# Reshaping a minibinder against a Bacillus DinB protein

A tyrosine juts from a helix of the target, a DinB superfamily protein from the Bacillus cereus group. It belongs to a largely helical site that mixes greasy side chains with a few polar and charged ones, and the starting design was a 64-residue, three-helix minibinder set against that surface. All the structures and binding outcomes here came from computation, with no experimental measurement behind them.

Target sequence: MNFVIDKIDGLNIEFSKIVSMMNYARFTTIQAVEGLTIEELDYLYDDEANSIGMLLYHMVAIEIYYQIHTFKDREPTDTELEHWLPGVELGNLGRQKIKGNSIDYYINTLQEVRSKTIETFQSLLLPWNKV

Starting binder: MFEELAEEIEREVEREVERRGGNPVLAALAIWAQGSPHIPIGSPEAERFFRLLRELLRESSRDF

Folding the sequences together gives this model.
């Protein structure tokens, strides 16, 4: 058994471990909501509730907010806010705006945003692998 | 309350940098993966959190 590991290989392994943990957490979320109908996703048990669809879109909006503040060092533009603010704030705005979407819409949007996060971190790690 | 949360964020950042052998990209990713869902968007705590992440990533962009 070889215990000697190249430091470059060690960085890629650690990156992969962290991404795997993120993927597992995402998988458990998707598994919990897989197969829900639009009616189930939009369901509000009272007029102050957050629907499941609202909570899924919240996860999308928060990750995009993190991307902008972490990678772009700026506040969102007015156009970006128009799209994501209902997911960020939730409440009445969220209940008005986040409805009528299929489970596939939420799952695909979550995966697309996550892929961008991982791609960006991968790019930032590359210079360290050139030791 | 704000100072206490800010200090906890700083300790967690330092801890992650140590865990990752000083690699700031791995530290930033690990902190991201843990998330801080209870930090209100637009708060002083959120501003500090993102500043620390940006500082880590600026170190990763230095000439190698």
């Amino acid at each position: 058994m070889n215990f000697v590991i190249d430091k470059i290989d060690g960085l890629n392994i650690e990156f992969s471990k962290i991404v795997s943990m993120m993927n597992y957490a995402r998988f458990t979320t998707i598994q919990a909501v897989e197969g829900l109908t639009i009616e189930e996703l939009d369901y509000l048990y009272d007029d102050e509730a957050n629907s499941i669809g609202m909570l899924l879109y919240h996860m999308v909006a928060i990750e995009i907010y993190y991307q902008i503040h972490t990678f772009k060092d700026r506040e969102p533009t007015d156009t970006e806010l128009e799209h994501w603010l209902p997911g960020v704030e939730l409440g009445n705005l969220g209940r008005q705006k986040i409805k009528g979407n299929s489970i596939d819409y939420y799952i695909n949007t979550l995966q697309e945003v996550r892929s961008k996060t991982i791609e960006t971190f991968q790019s930032l790690l590359l210079p360290w692998n050139k030791v | 309350m704000f100072e206490e949360l800010a200090e906890e964020i700083e300790r967690e950042v330092e801890r992650e940098v140590e865990r990752r052998g000083g690699n700031p990209v791995l530290a930033a990713l690990a902190i991201w993966a843990q998330g801080s869902p209870h930090i209100p968007i637009g708060s002083p705590e959120a501003e500090r959190f993102f500043r620390l992440l940006r500082e880590l990533l600026r170190e990763s962009s230095r000439d190698f």

That tyrosine is Y66. In the starting model, the binder's second helix laid V25, L26, L29 and W32 against a hydrophobic stretch including target F15, I18, F71, F121 and L125. The third helix covered target Y66, H69 and T70, while binder R20 and R54 formed salt bridges with target E14 and D73.

A script chose the changes. Each mutant was made from, and compared with, the best design so far, called the template.

## S36M

Where S36M was made, the binder's predicted affinity held about level. In the second helix, the serine had only grazed target Y66, while the longer methionine rested against the ring. Sulfur and aromatic rings often pair well, but here the contact brought no clear gain, and the template stayed.

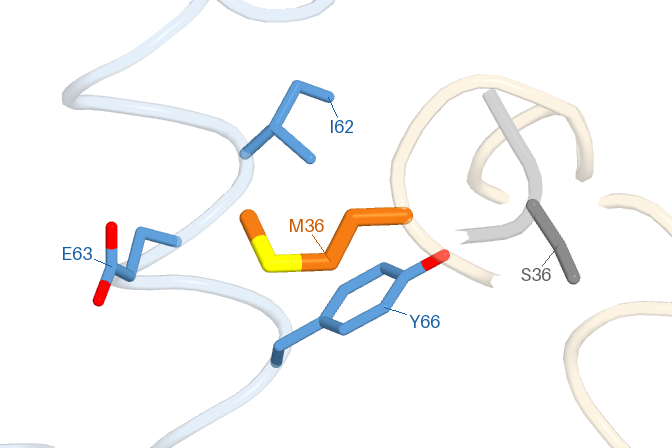
S36M beside target I62, E63 and Y66, with the old side chain in gray, the new one in orange and target residues in blue. The close-ups each come from a single predicted structure, whose polar contacts are dashed; the text follows the consensus of the predictions, so the two can differ.

## P24Y + L57F

For P24Y + L57F, computed affinity fell steeply. Binder P24, early in the second helix, had lain against target W128, and L57, in the third, against target F71 and L124. The mutant could not be placed reliably, so its contacts were unknown. Either added ring might have crowded the interface, and the pair was dropped.

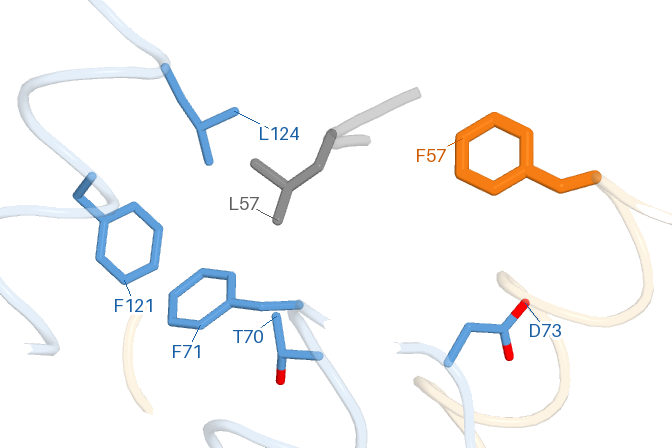
L57F from this mutant, overlaid on the template's pose, near target T70, F71, F121 and L124.

## F50S

Introduced into the binder's third helix, F50S gave an improved predicted affinity. The phenylalanine had leaned on target Y65, Y66 and H69. Serine gave up that arrangement to sit against target T70 and hydrogen-bond to it, suggesting that this partly polar spot suited a small hydroxyl better than a ring. Elsewhere, binder V25 reached target F121 and binder L26 left target E14. This mutant became the template.

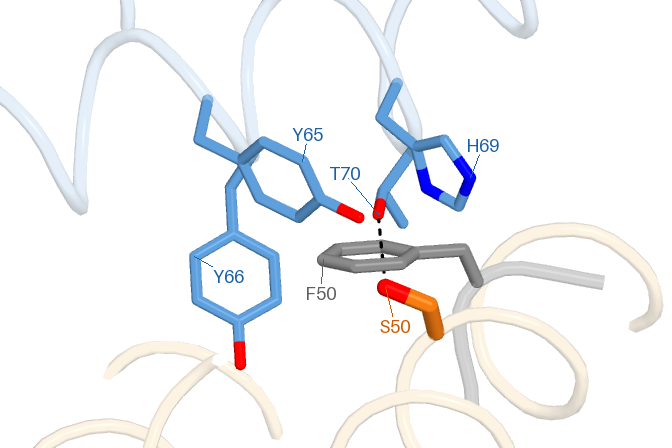
F50S with target Y65, Y66, H69 and T70.

## L26F + F49R

Given L26F + F49R, the mutant was expected to bind far more weakly than the template. Binder L26, in the second helix, had nestled among target F15, I18 and L125, and F49, in the third, had met target Y66. No dependable model of the complex emerged. Extra bulk at 26 or a charge replacing the ring at 49 could have been responsible, and neither was kept.

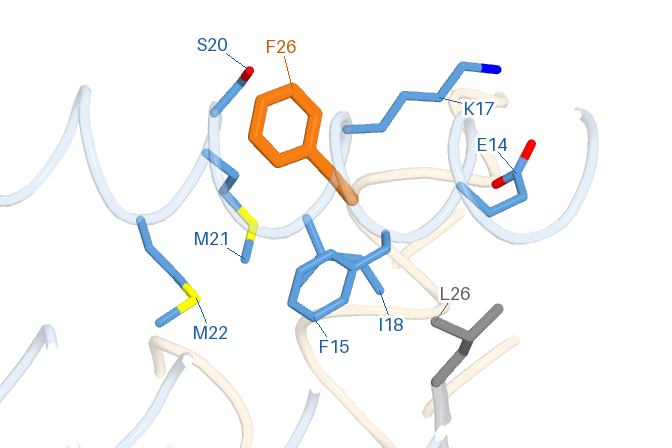
L26F from this mutant, overlaid on the template's pose, near target E14, F15, I18 and M22.

## L57F

With L57F alone, predicted affinity plunged. The leucine's fit against target F71 and L124 gave way to a complex too uncertain to interpret. Both side chains are hydrophobic, so the likely problem was shape, with too little room for a rigid ring. This change could have accounted for the earlier P24Y + L57F result, leaving the effect of P24Y unknown. Leucine stayed.

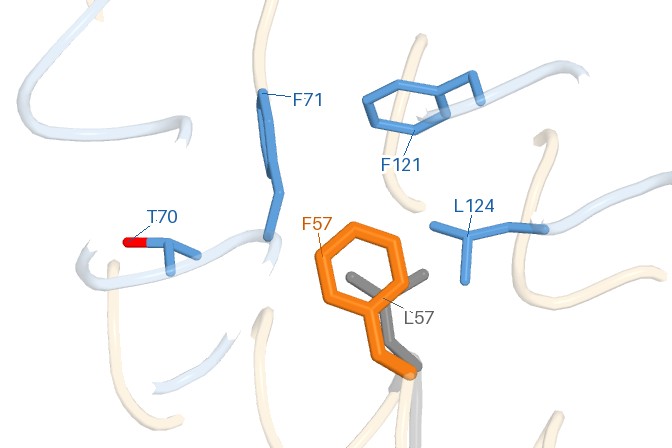
L57F with target T70, F71, F121 and L124.

## R20Y + P37G

The computed verdict on R20Y + P37G was a large drop in affinity. R20, in the binder's first helix, had paired with target E14 and lain along target I18, while P37, in the second, had no lasting target contact. The mutant's binding position was unresolved. Tyrosine cannot supply a salt bridge, and glycine may have loosened the backbone, but their effects could not be separated. Both were discarded.

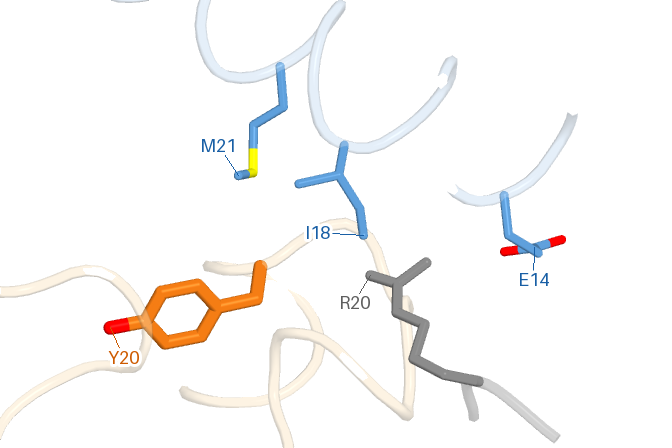
R20Y from this mutant, overlaid on the template's pose, near target E14, I18 and M21.

## L53R

Placed in the binder's third helix, L53R severely compromised predicted affinity. The leucine had rested on target T70, and with arginine there was no trustworthy arrangement of the two proteins. Although acidic target D73 lay nearby, a long, charged side chain probably fitted poorly into this close contact. The template was unchanged.

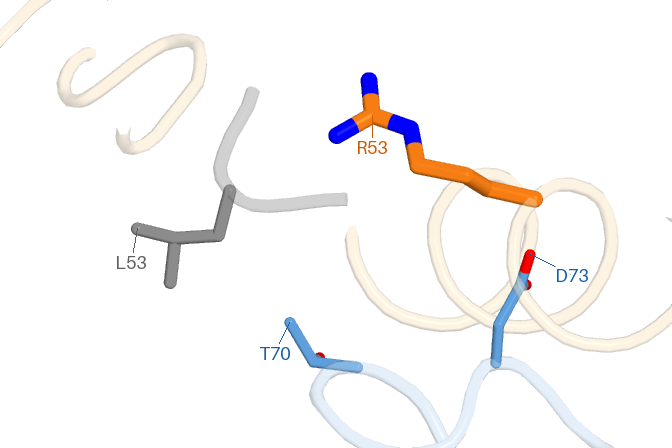
L53R, overlaid on the template's pose, near target T70 and D73.

## S36M + A46G

Given S36M + A46G, the mutant was expected to outperform the template. The binder's serine at 36 had by now settled against target Y66, and methionine extended that contact to target I62 and E63. In the third helix, A46 had brushed target Y66, and glycine brushed both Y66 and H69. Among other shifts, binder W32 traded target E63 for Q67 and T70.

S36M had been neutral on the starting design, so the gain could have come from A46G, from the pair together, or from methionine fitting better once F50S was present. Both changes were carried forward.

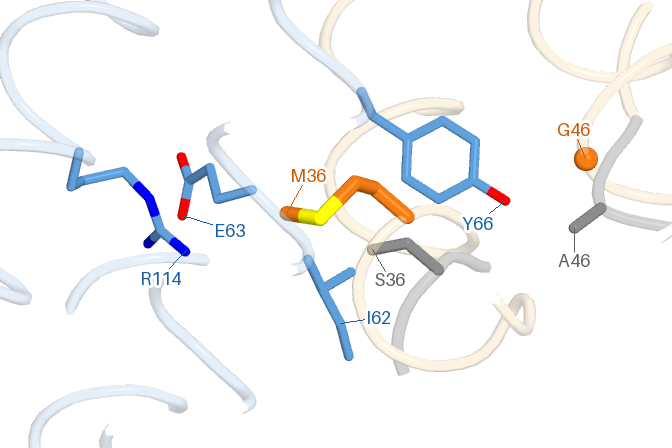
S36M + A46G, with target I62, E63, Y66 and R114.

## G35Y

Where G35Y was made, modelled affinity climbed. Neither residue at this second-helix position kept up any contact with the target, and a backbone hydrogen bond from binder I39 to target Y66 disappeared. The contacts did not explain the gain. Replacing flexible glycine may have steadied the helix, though that is only a guess. This mutant became the template.

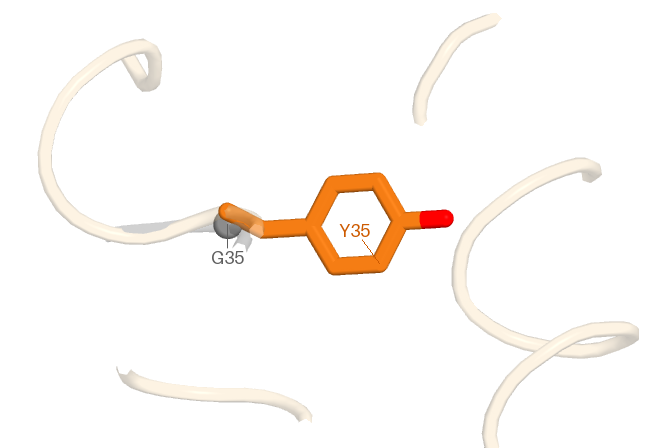
G35Y, with no target residue close enough to be drawn.

## E47R + F49L

For E47R + F49L, both in the third helix, the affinity prediction pointed down. Binder E47 had hydrogen-bonded to target H69 while sitting near the like charge of target E75; arginine only skimmed those residues. At 49, leucine lost the contact that phenylalanine had made with target Y66, and binder S50 also stopped resting on target T70. Relieving the charge repulsion apparently did not offset these losses, and the pair was set aside.

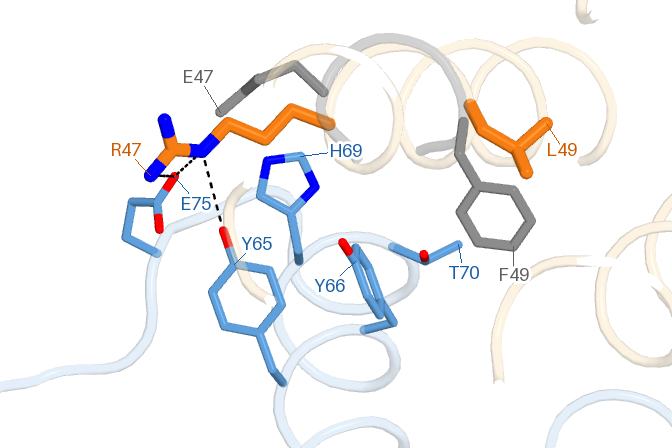
E47R + F49L with target Y65, Y66, H69, T70 and E75.

## I41P + S60Y

Introduced together, I41P + S60Y gave a lower predicted affinity. In the binder's loop after the second helix, proline kept isoleucine's contacts with target I62, Y65 and V88. In the third helix, tyrosine met target W128, as serine had. The differences lay elsewhere: binder R20 and L26 left target I18, and binder L29 exchanged target F15 for F71 and L125. The binder seemed to have shifted on the hydrophobic patch, and the template stayed.

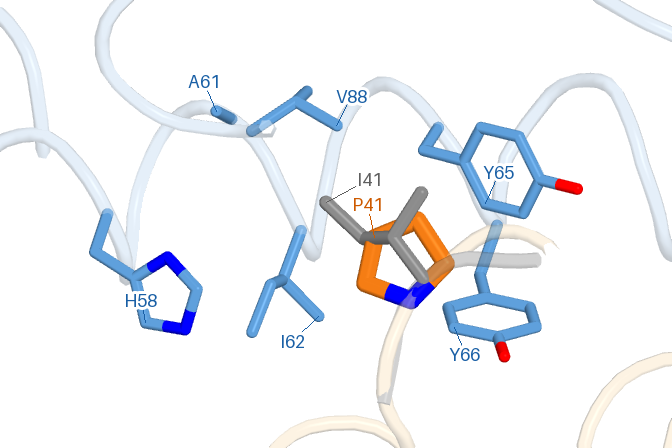
I41P from this mutant, with target I62, Y65, Y66 and V88.

## E7R + I41P

Given E7R + I41P, the mutant was expected to roughly match the template. Position 7, in the binder's first helix, stayed clear of the target with either charge. Proline again met target I62, Y65 and V88, and binder I39 and G42 gained backbone hydrogen bonds to target Y66 and Y65, respectively. Binder L26 lost target I18. With no net gain, neither change was adopted.

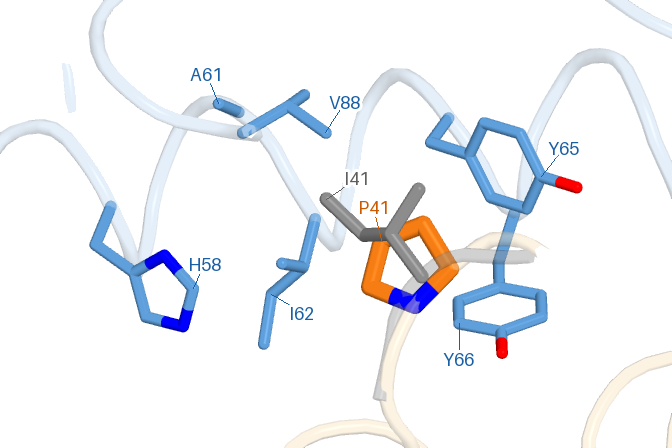
I41P from this mutant, near target A61, I62, Y65 and V88.

## E47R

Where E47R was made alone, predicted affinity was preserved. Arginine lay against target H69, giving up the glutamate's hydrogen bond but also removing its repulsion with target E75, and those effects may have cancelled. This pointed to F49L, alone or in combination, as the cause of the earlier E47R + F49L decline. Glutamate was retained.

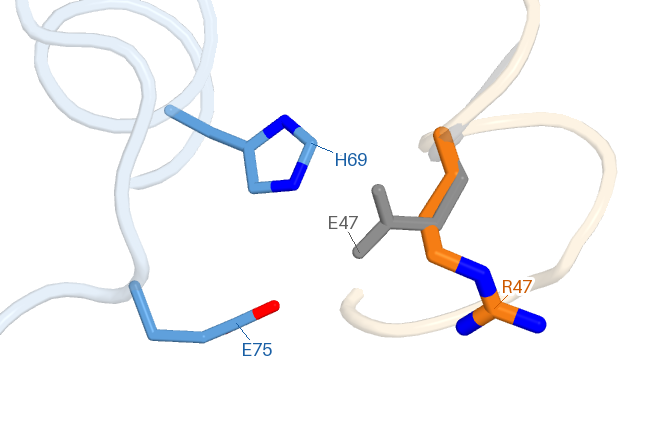
E47R with target H69 and E75.

## I41P

The computed affinity for I41P by itself came out flat. Proline covered target I62, Y65 and V88 just as isoleucine had, and the backbone hydrogen bonds from binder I39 and G42 reappeared without a clear benefit. The loop evidently accepted either nonpolar residue, which made S60Y the likelier culprit in I41P + S60Y. The template kept its isoleucine.

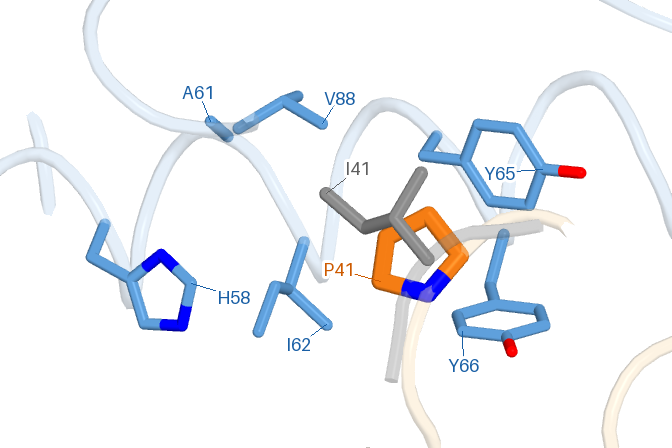
I41P with target H58, I62, Y65, Y66 and V88.

## M36Y

Introduced into the second helix, M36Y weakened predicted binding. Tyrosine kept methionine's contacts with target I62 and Y66, lost E63, and added a hydrogen bond to target R114. Meanwhile, binder W32 regained target E63 but came away from Q67, T70 and F121. The stiff ring may have displaced that tryptophan in a way that small serine and flexible methionine did not, at a cost the hydrogen bond could not repay. Methionine stayed.

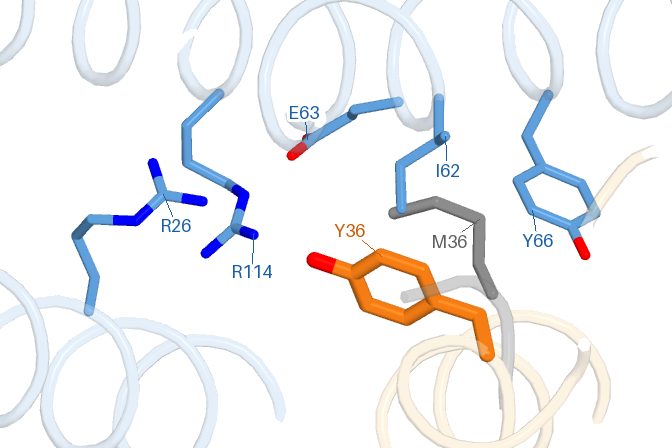
M36Y with target I62, E63, Y66 and R114.

## L29V + S61Q

Given L29V + S61Q, the mutant was expected to bind about as well as the template. In the binder's second helix, the shorter valine still met target F15, I18 and F121 but no longer reached M22. In the third, glutamine faintly touched target L124 and P127, where serine had made no stable contact. The changes may have been mild or mutually offsetting, and neither was kept.

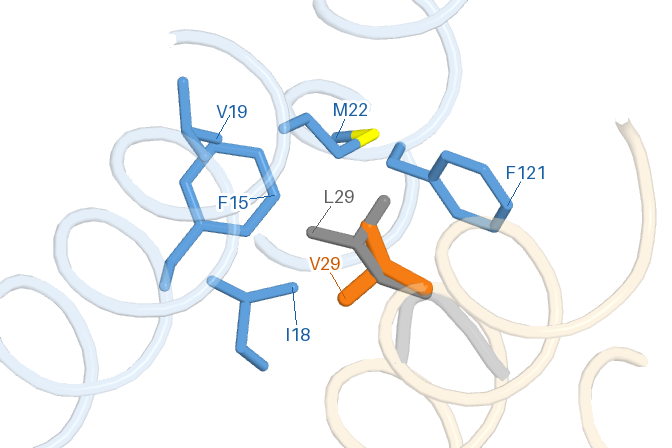
L29V from this mutant, with target F15, I18, M22 and F121.

## The final design

The best design overall carried G35Y + S36M + A46G + F50S. It was predicted to bind far better than the starting design, with a confidently modelled interface.

Final binder: MFEELAEEIEREVEREVERRGGNPVLAALAIWAQYMPHIPIGSPEGERFSRLLRELLRESSRDF

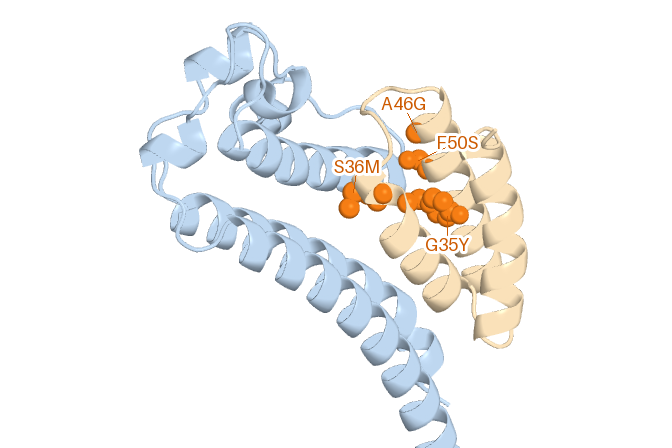
The final complex, with the target in pale blue, the binder in pale orange and the side chains that differ from the start as orange spheres.

## What this target wants from a binder

The predictions favored a closely fitted hydrophobic core. Binder V25, L26, L29 and W32 carried the contact with the patch around target F15, I18, F121 and L125. Leucine suited binder positions 53 and 57, against target T70 and F71, where arginine and phenylalanine, respectively, were heavily penalized.

Around target Y66, the models favored flexible methionine at binder position 36, isoleucine or proline at 41 and, by inference, phenylalanine at 49. Position 50 did better with a small hydroxyl, which in the final model hydrogen-bonded to target H69 and T70. Tyrosine at 35 helped without a steady contact, and glycine at 46 was favored in the company of M36. Binder R20 and R54 flanked the core with salt bridges to target E14 and D73, though neither was tested alone.

Above all, the predictions argued against forcing bulk or charge into contacts that already fitted: a ring at binder position 36 or 57, arginine at 53 and, less certainly, a ring at 26 or 60.